Scientist: The target is an MmcQ/YjbR family DNA-binding protein from Leuconostoc, and the site is a helical patch of mostly hydrophobic and charged residues. The binder is a nanobody.

Target sequence: MKRFESFGNQLPHAKVYYRIDWETVYFDLDGKMFGLMSPKADNNTLLTLKGDPEANIIMRELYNDVIPGYHTNKKHWNSIRLNTTELSDTEVEKMIKKSYDLVWLNLPQSVKDRLRNGA

Starting nanobody: DVQLVESGGGLVQPGGSLRLSCAASGRTFSNYGMGWFRQAPGKAREFVVAILKLGGSADAVSLEGRFTISRDNAKNTVYLQINSLRPEDTAVYYCASPETSSSSGFGFKGRFGYWGQGTLVTVSS

Backbone model:
Amino acid sequence: MKRFESFGNQLPHAKVYYRIDWETVYFDLDGKMFGLMSPKADNNTLLTLKGDPEANIIMRELYNDVIPGYHTNKKHWNSIRLNTTELSDTEVEKMIKKSYDLVWLNLPQSVKDRLRNGA
Amino acid sequence: DVQLVESGGGLVQPGGSLRLSCAASGRTFSNYGMGWFRQAPGKAREFVVAILKLGGSADAVSLEGRFTISRDNAKNTVYLQINSLRPEDTAVYYCASPETSSSSGFGFKGRFGYWGQGTLVTVSS
């Protein structure tokens, strides 16, 4: 299992699993996507994550291996080429955590309350 | 010719603050993003913070918001405000500018083509 799948699964209420219908590894927070990852570990493996719009633009300007998100809202989502030497695994994990936090903040308050109470 | 000149480095105590300046010349910098990088002794140069031509900015996720970039287009100058200084912030700080005003949405390793000579920041008791 890849390091990033394990990291995503450790986040509160998160589940990371293969979605047959999308043919992708799906990062799920209560039914909301916080990441998508290519199912094969090869030179074309992408991890797609949510980020702040200005940070997303800056990251694309900084890193050759950061590109606009495929099949997602390109303002809010970037894709990272996981064969990169420009970003460490720890930096990528912090980007996963940021994506998770952004999705959490946008959850309805009733959903946040349900999740906190174990429902 | 594009030139970038950093200033404002020096010796500061932990917990202190410092403002660095980068004076730019040789083109209209209001059309370009700008960035700050740093290099500690014996380490690779690392990204610190960048600002878009329209004012949006972001720092490296590892720096947790202690670094703030701003710009004054009338003076062709970019500033770096460093707060809550720690000994690990000791480094030579470089201002950088891209060769082109990117609207492509893609960055390349080494995309910043113009670099200043650097200014040394030392954080020690």

How do they meet?

Colleague: All structures and binding effects here are computed predictions, not measurements. With each chain numbered sequentially, the binder's CDR2 rests L52 on target E54, I57 and I58, and A58 on target A55. Framework F47 and CDR3 F112 meet target L62, and framework V61 meets target K94.

Scientist: Take L54S/F106I/R111K/F112I. In CDR3, F106 grazes target E61 and F112 lies against L62, while CDR3 R111 and CDR2 L54 have no steady partner. Would this be a step backward?

Colleague: No, a predicted step forward, and it becomes the parent sequence. I106 packs against target I58, E61 and L62, and the backbones of I106 and G107 hydrogen-bond to E61. Binder S54, K111 and I112 make no lasting contact. Better seating of CDR3 may outweigh the lost F112 contact, though no mutation is isolated.

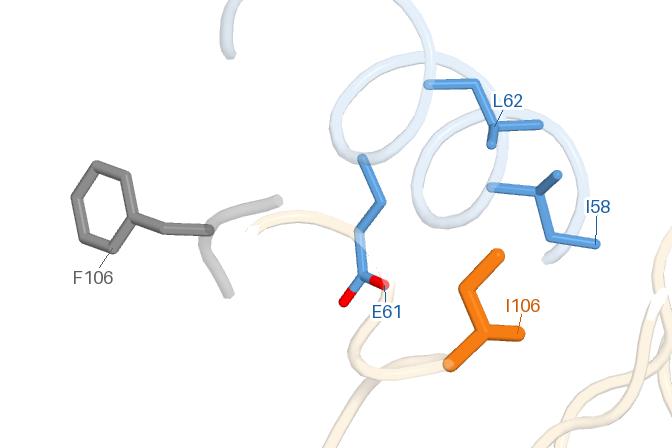
F106I by target I58, E61 and L62 (blue), with the old side chain (gray) overlaid on the pose of the new (orange). Only one of the repeated predictions is pictured each time, with dashes for its possible hydrogen bonds; the text counts only contacts that most of the models share.

Scientist: In CDR2, L52 sits on target E54, I57 and I58, G56 skims E54 and I58, and A58 meets A55. CDR3 S104 brushes target I57. How would you describe the impact of L52Q/G56D/A58N/S104F?

Colleague: Strongly negative, most likely, and no reliable pose is predicted. Polar side chains may spoil the hydrophobic packing, and aspartate could repel target E54.

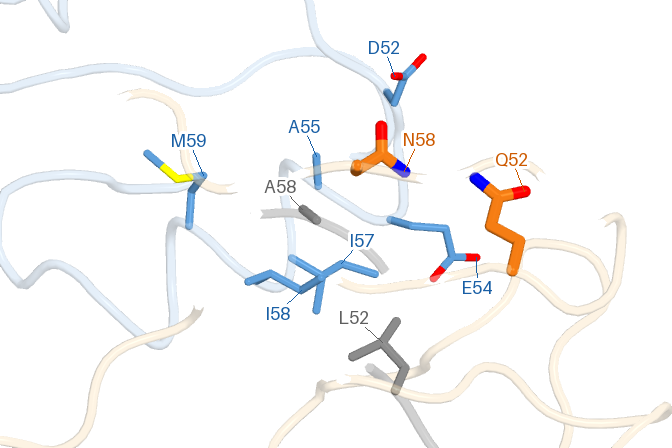
A58N and L52Q with target E54, A55, I57 and I58.

Scientist: Summarise the binding consequence of G56D/S104D/K109R. G56 and S104 lightly touch the target's E54 to I58 stretch, and CDR3 K109 leans on target E61.

Colleague: Greatly reduced predicted binding, with no convincing placement. Adding acids near the target's glutamates plausibly creates repulsion, although the bulkier arginine could contribute.

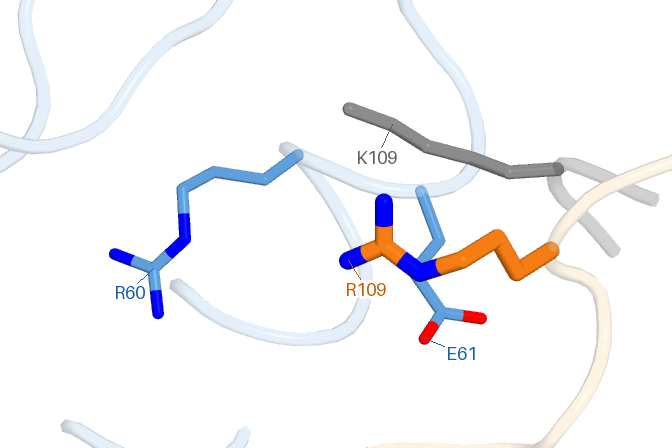
K109R by target R60 and E61, overlaid on the parent's pose.

Scientist: L52R/G56S/G105P/F108L changes the CDR2 residues over target E54 and I58. In CDR3, G105 grazes target I57 and E61, while F108 contacts L62 and bonds to E61 through its backbone. Would this be a step backward?

Colleague: Yes, predicted binding worsens sharply, and the pose is uncertain. Proline may restrict the loop's shape, and arginine may be too large or polar for position 52.

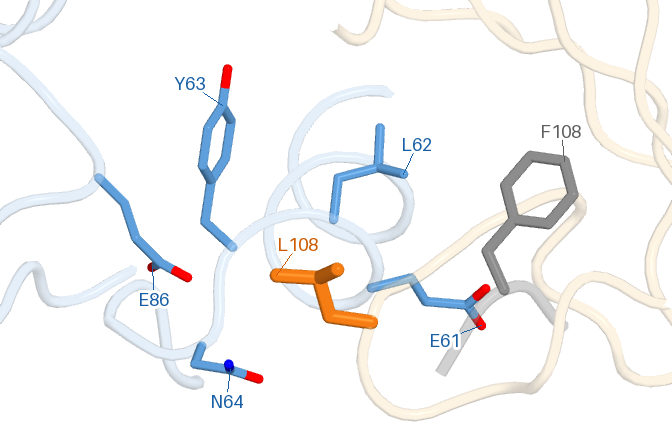
F108L near target E61 and L62, superimposed on the parent's pose.

Scientist: Within CDR3, S102 and G105 brush target E61, and G105 also I57. I106 and F108 bond to target E61 and touch L62, with I106 reaching I58 too. How would you describe the impact of S102R/G105S/I106P/F108W?

Colleague: Negative, most likely, with no dependable complex predicted. Proline lacks the amide hydrogen that a backbone donates to a carboxylate, so I106P is a reasonable suspect.

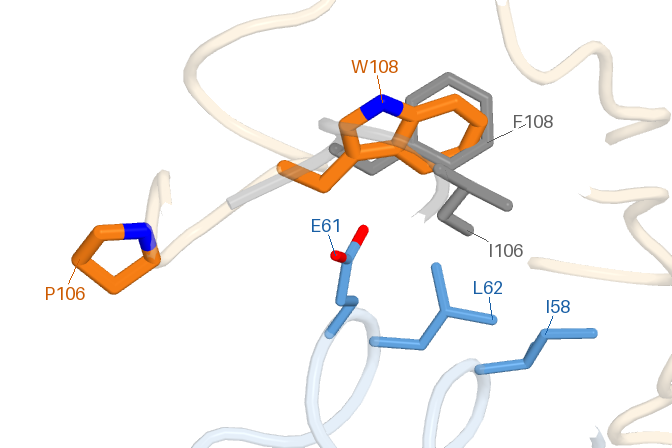
I106P and F108W by target I58, E61 and L62, placed on the parent's pose.

Scientist: Summarise the consequence of L52T/G56R/I106F. L52 covers target E54, I57 and I58, G56 just reaches E54 and I58, and I106 lies on I58, E61 and L62.

Colleague: Greatly enhanced predicted binding, making this the parent sequence. R56 forms a salt bridge with target E54, which the smaller T52 only grazes. The restored F106 spans target E54, I57, I58 and E61 and keeps the backbone bond. Binder A58 also gains target E54, and V61 gains K98.

Charge pairing and a broad ring over the isoleucines probably help, though their shares are unknown. Phenylalanine made little contact here in the starting design, so its fit seems to depend on its surroundings.

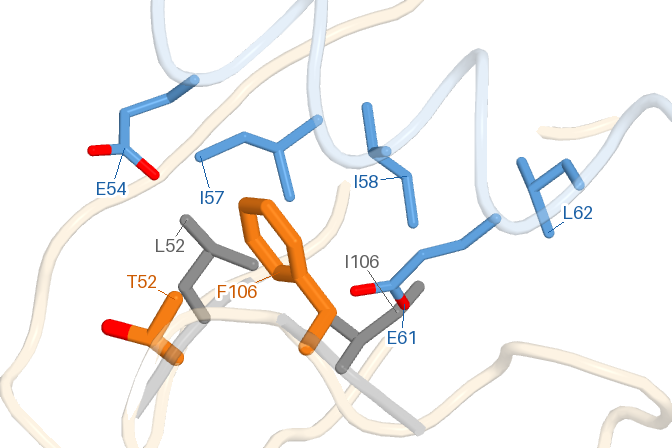
I106F and L52T with target E54, I57, I58, E61 and L62.

Scientist: R56 now pairs with target E54, A58 rests on E54 and A55, and S104 and G105 skim I57. Would R56L/A58L/S104Q/G105W be a step backward?

Colleague: Yes, a large one in the prediction, which finds no settled pose. Leucine cannot form the salt bridge, and enlarging the small residues may crowd the helix.

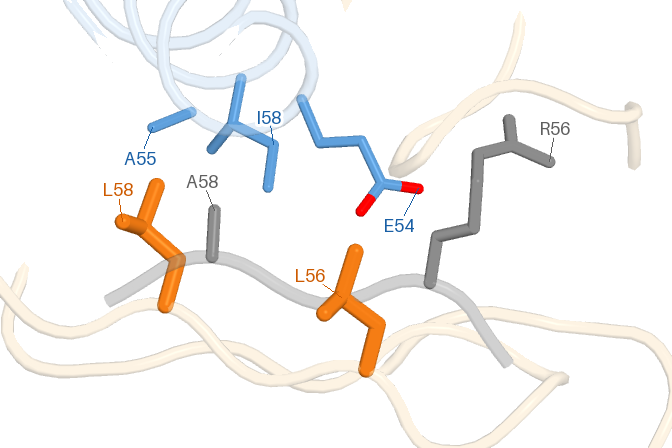
A58L and R56L with target E54, A55 and I58.

Scientist: CDR2 T52 and S57 lightly touch target E54. In CDR3, G107's backbone bonds to target E61, while K109 lies on E61 and bonds to R60's backbone. How would you describe T52G/S57K/G107F/K109L?

Colleague: Most likely very negative, with no trustworthy pose predicted. Leucine lacks lysine's hydrogen-bonding tip, and a ring replacing glycine may distort the loop around target E61.

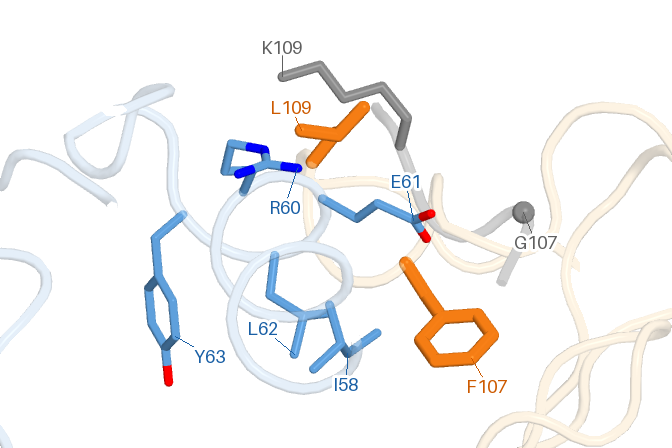
K109L and G107F near target R60, E61 and L62, overlaid on the parent's pose.

Scientist: Summarise the consequence of R56L/S104E/G110A. R56 bridges to target E54, while CDR3 S104 and G110 brush target I57 and E61 respectively.

Colleague: Much weaker expected binding, and the nanobody cannot be placed reliably. Removing a positive charge and adding a negative one probably suits this acidic helix poorly.

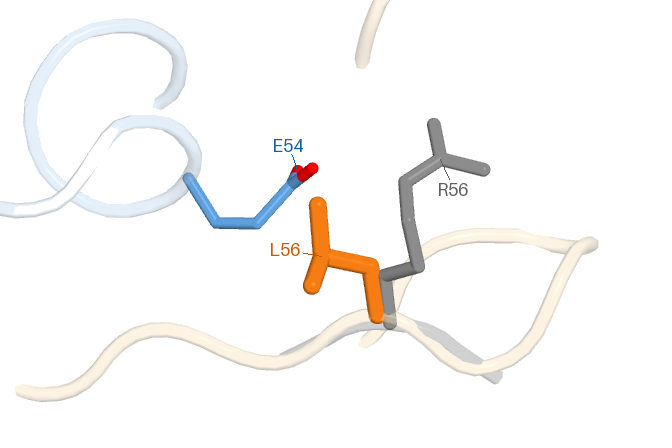
R56L beside target E54, superimposed on the parent's pose.

Scientist: R56Y/G105A/F106A replaces target E54's salt-bridge partner, a glycine skimming I57 and E61, and the ring over I57 and I58. Would that set the binder back?

Colleague: Yes, modelled binding worsens greatly, leaving no clear pose. Alanine cannot cover the surface that phenylalanine does, and tyrosine lacks arginine's charge. Either loss could matter.

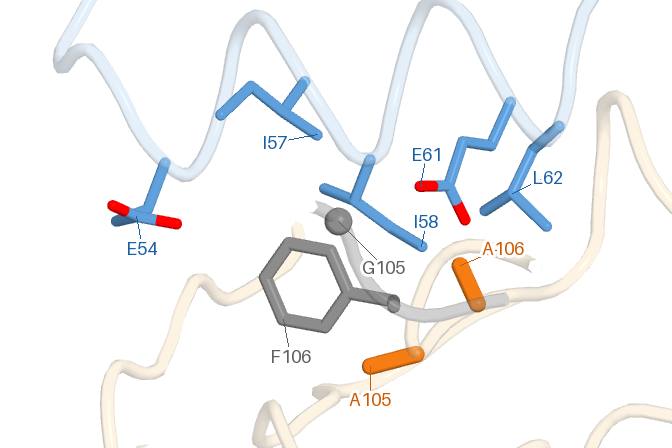
F106A and G105A by target E54, I57, I58 and E61, placed on the parent's pose.

Scientist: How would you describe R56Y/F106M/F108L/G110S? R56 pairs with target E54 and F106 covers the isoleucines, while F108's backbone bonds to target E61 and G110 grazes it.

Colleague: Strongly negative in the prediction, with the arrangement unresolved. Positions 106 and 108 stay hydrophobic, but that may not preserve their fit, and the charge at 56 is gone.

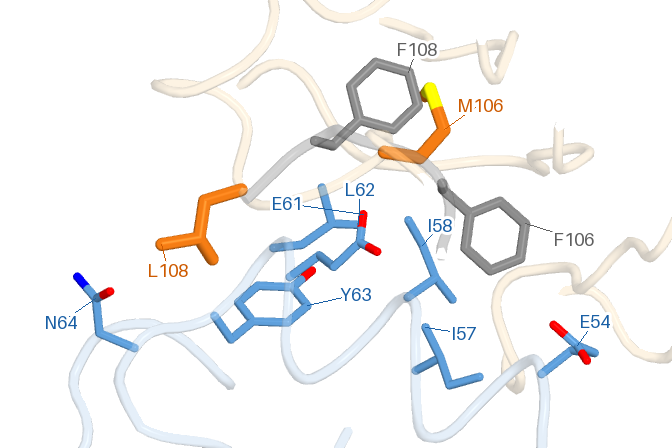
F106M and F108L near target I57, I58, E61 and L62, overlaid on the parent's pose.

Scientist: Summarise the consequence of S104Y/K109Y/G110F. S104 and G110 have glancing contacts with target I57 and E61, and K109 engages R60 and E61.

Colleague: Sharply reduced predicted binding, without a credible pose, even though binder R56 and F106 remain. The rings may crowd CDR3, and losing the lysine could cost its hydrogen bond.

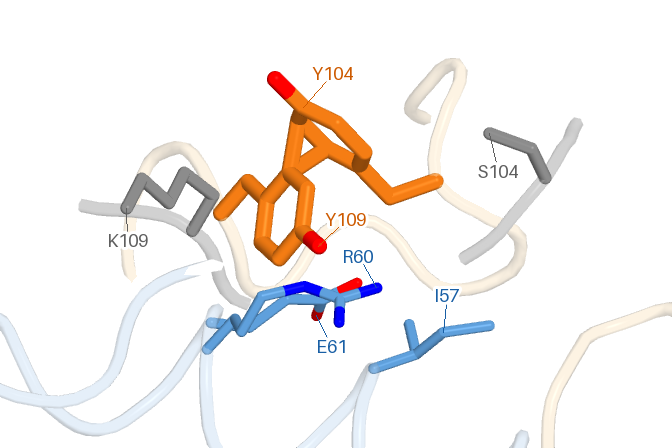
K109Y and S104Y by target I57, R60 and E61, superimposed on the parent's pose.

Scientist: CDR2 A50 sits against target I58, and A58 against E54 and A55. F106 lies across the same helix, and G110 skims target E61. Would A50I/A58Y/F106M/G110Y be a step backward?

Colleague: Yes, predicted binding is far worse, and no firm pose emerges. The alanines and glycine may permit a close approach that larger residues block, although replacing F106 could also explain it.

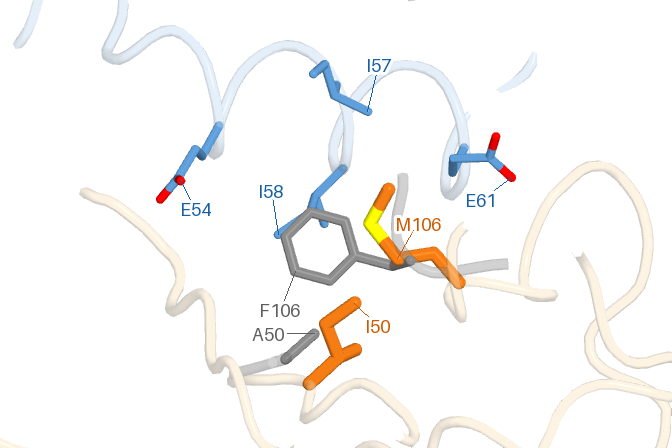
F106M and A50I with target E54, I57, I58 and E61.

Scientist: How would you describe the impact of R56N/A58G/S104I? R56 and A58 meet target E54, A58 also meets A55, and S104 brushes I57.

Colleague: Very negative, most likely, with the predicted placement in doubt. Asparagine is short and neutral, and glycine lacks alanine's methyl group, so CDR2 may lose both charge pairing and packing.

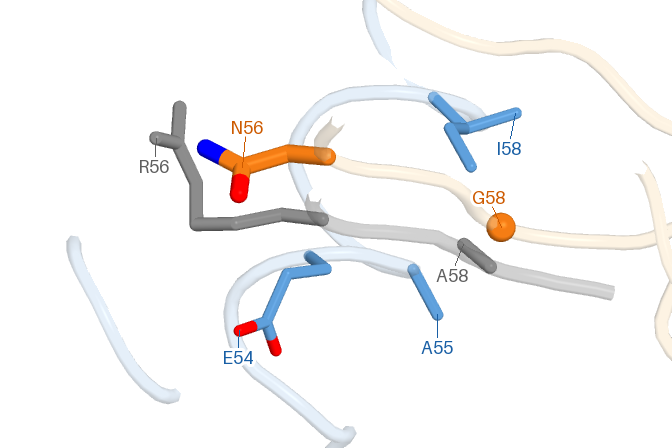
A58G and R56N with target E54, A55 and I58.

Scientist: Summarise the consequence of T52H/R56N/F106W/F108K. T52 grazes target E54, R56 bridges to it, and F106 and F108 bond to E61, with F106 also covering the isoleucines.

Colleague: Reduced predicted binding, in a shifted pose. H52 still grazes target E54, while N56 and K108 have no steady partner. W106 hydrogen-bonds to target E54 and packs against E54 and I58. Framework F37 gains target I58, and F47 gains A55 and M59, but binder A50 and A58 lose their packing. The new contacts apparently cannot replace the salt bridge and the bonds to target E61.

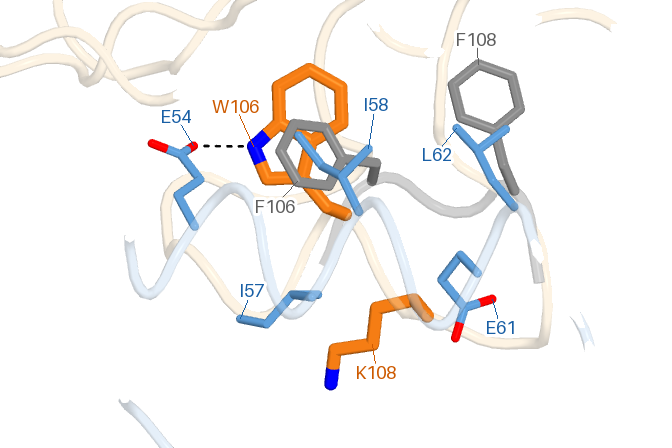
F106W and F108K with target E54, I57, I58, E61 and L62.

Scientist: Would T52R/R56H/F108Y be a step backward? In the parent sequence, T52 skims target E54, R56 pairs with it, and F108's backbone bonds to target E61.

Colleague: Yes, computed binding falls steeply, with no reliable pose. Histidine is shorter and mostly neutral, and an arginine at 52 may be poorly placed to substitute. The tyrosine's role cannot be separated.

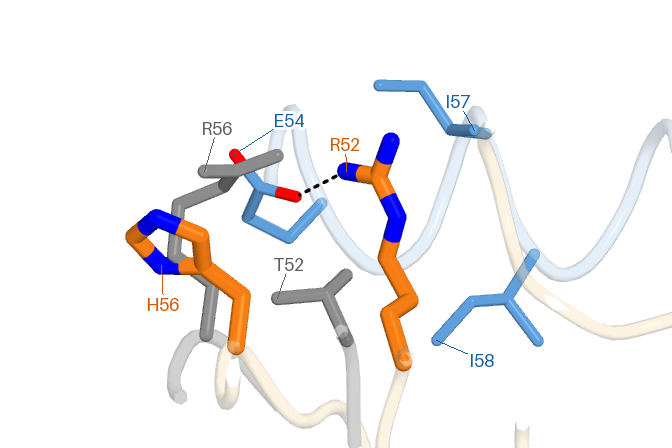
T52R and R56H with target E54, I57 and I58.

Scientist: F106W/G107S/F108Y changes the CDR3 stretch whose backbone holds target E61, including the ring over E54, I57 and I58. How would you describe its impact?

Colleague: Strongly negative, according to the prediction. The pose shifts, W106 packs only against target I58, and S107 and Y108 merely brush E61. Binder A58 loses target E54, and V61 loses K98. Even these modest enlargements may keep the backbone from aligning with the carboxylate.

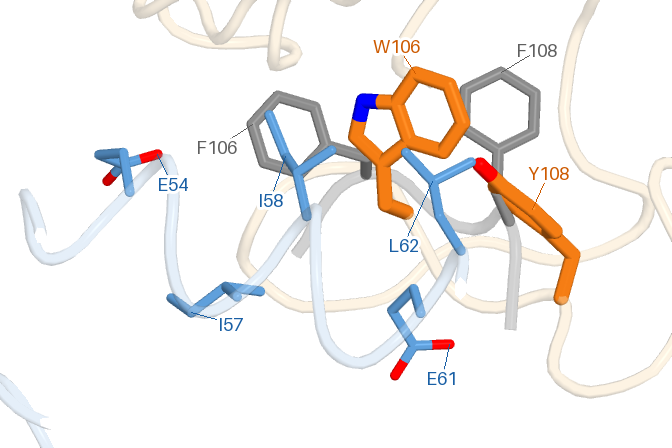
F106W and F108Y with target E54, I57, I58, E61 and L62.

Scientist: Which design comes out best overall?

Colleague: The parent sequence carrying L52T/L54S/G56R/R111K/F112I relative to the start, with phenylalanine back at 106. Its predicted binding is far better than the starting design's, though the interface is modelled with only moderate confidence.

Final sequence: DVQLVESGGGLVQPGGSLRLSCAASGRTFSNYGMGWFRQAPGKAREFVVAITKSGRSADAVSLEGRFTISRDNAKNTVYLQINSLRPEDTAVYYCASPETSSSSGFGFKGKIGYWGQGTLVTVSS

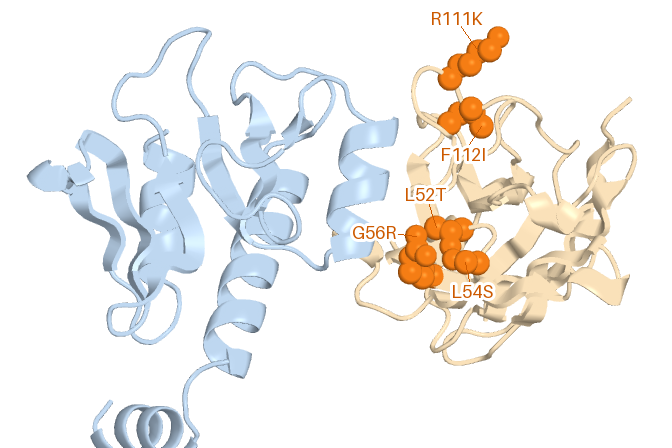
The final complex, with the target pale blue, the binder pale orange and side chains differing from the start as orange spheres.

Scientist: So what does this target want from a binder?

Colleague: The predictions favor covering the helix's hydrophobic face while giving its glutamates partners. On the binder, that means a long, positive arginine at 56 for target E54, and phenylalanine at 106 over target I57 and I58. They favor F106, G107 and F108 presenting their backbone to target E61, with K109 reaching the backbone of target R60. Small alanines at 50 and 58 fit against the helix, framework aromatics F37 and F47 cover target L62, and binder V61 rests on target K94 and K98.

Because the mutations come in groups, these individual preferences are inferences. With that caution, the predictions favor avoiding acids near the target's glutamates, neutral replacements for R56, bulk at the small contact positions, and prolines or extra rings that could reshape CDR3 around target E61.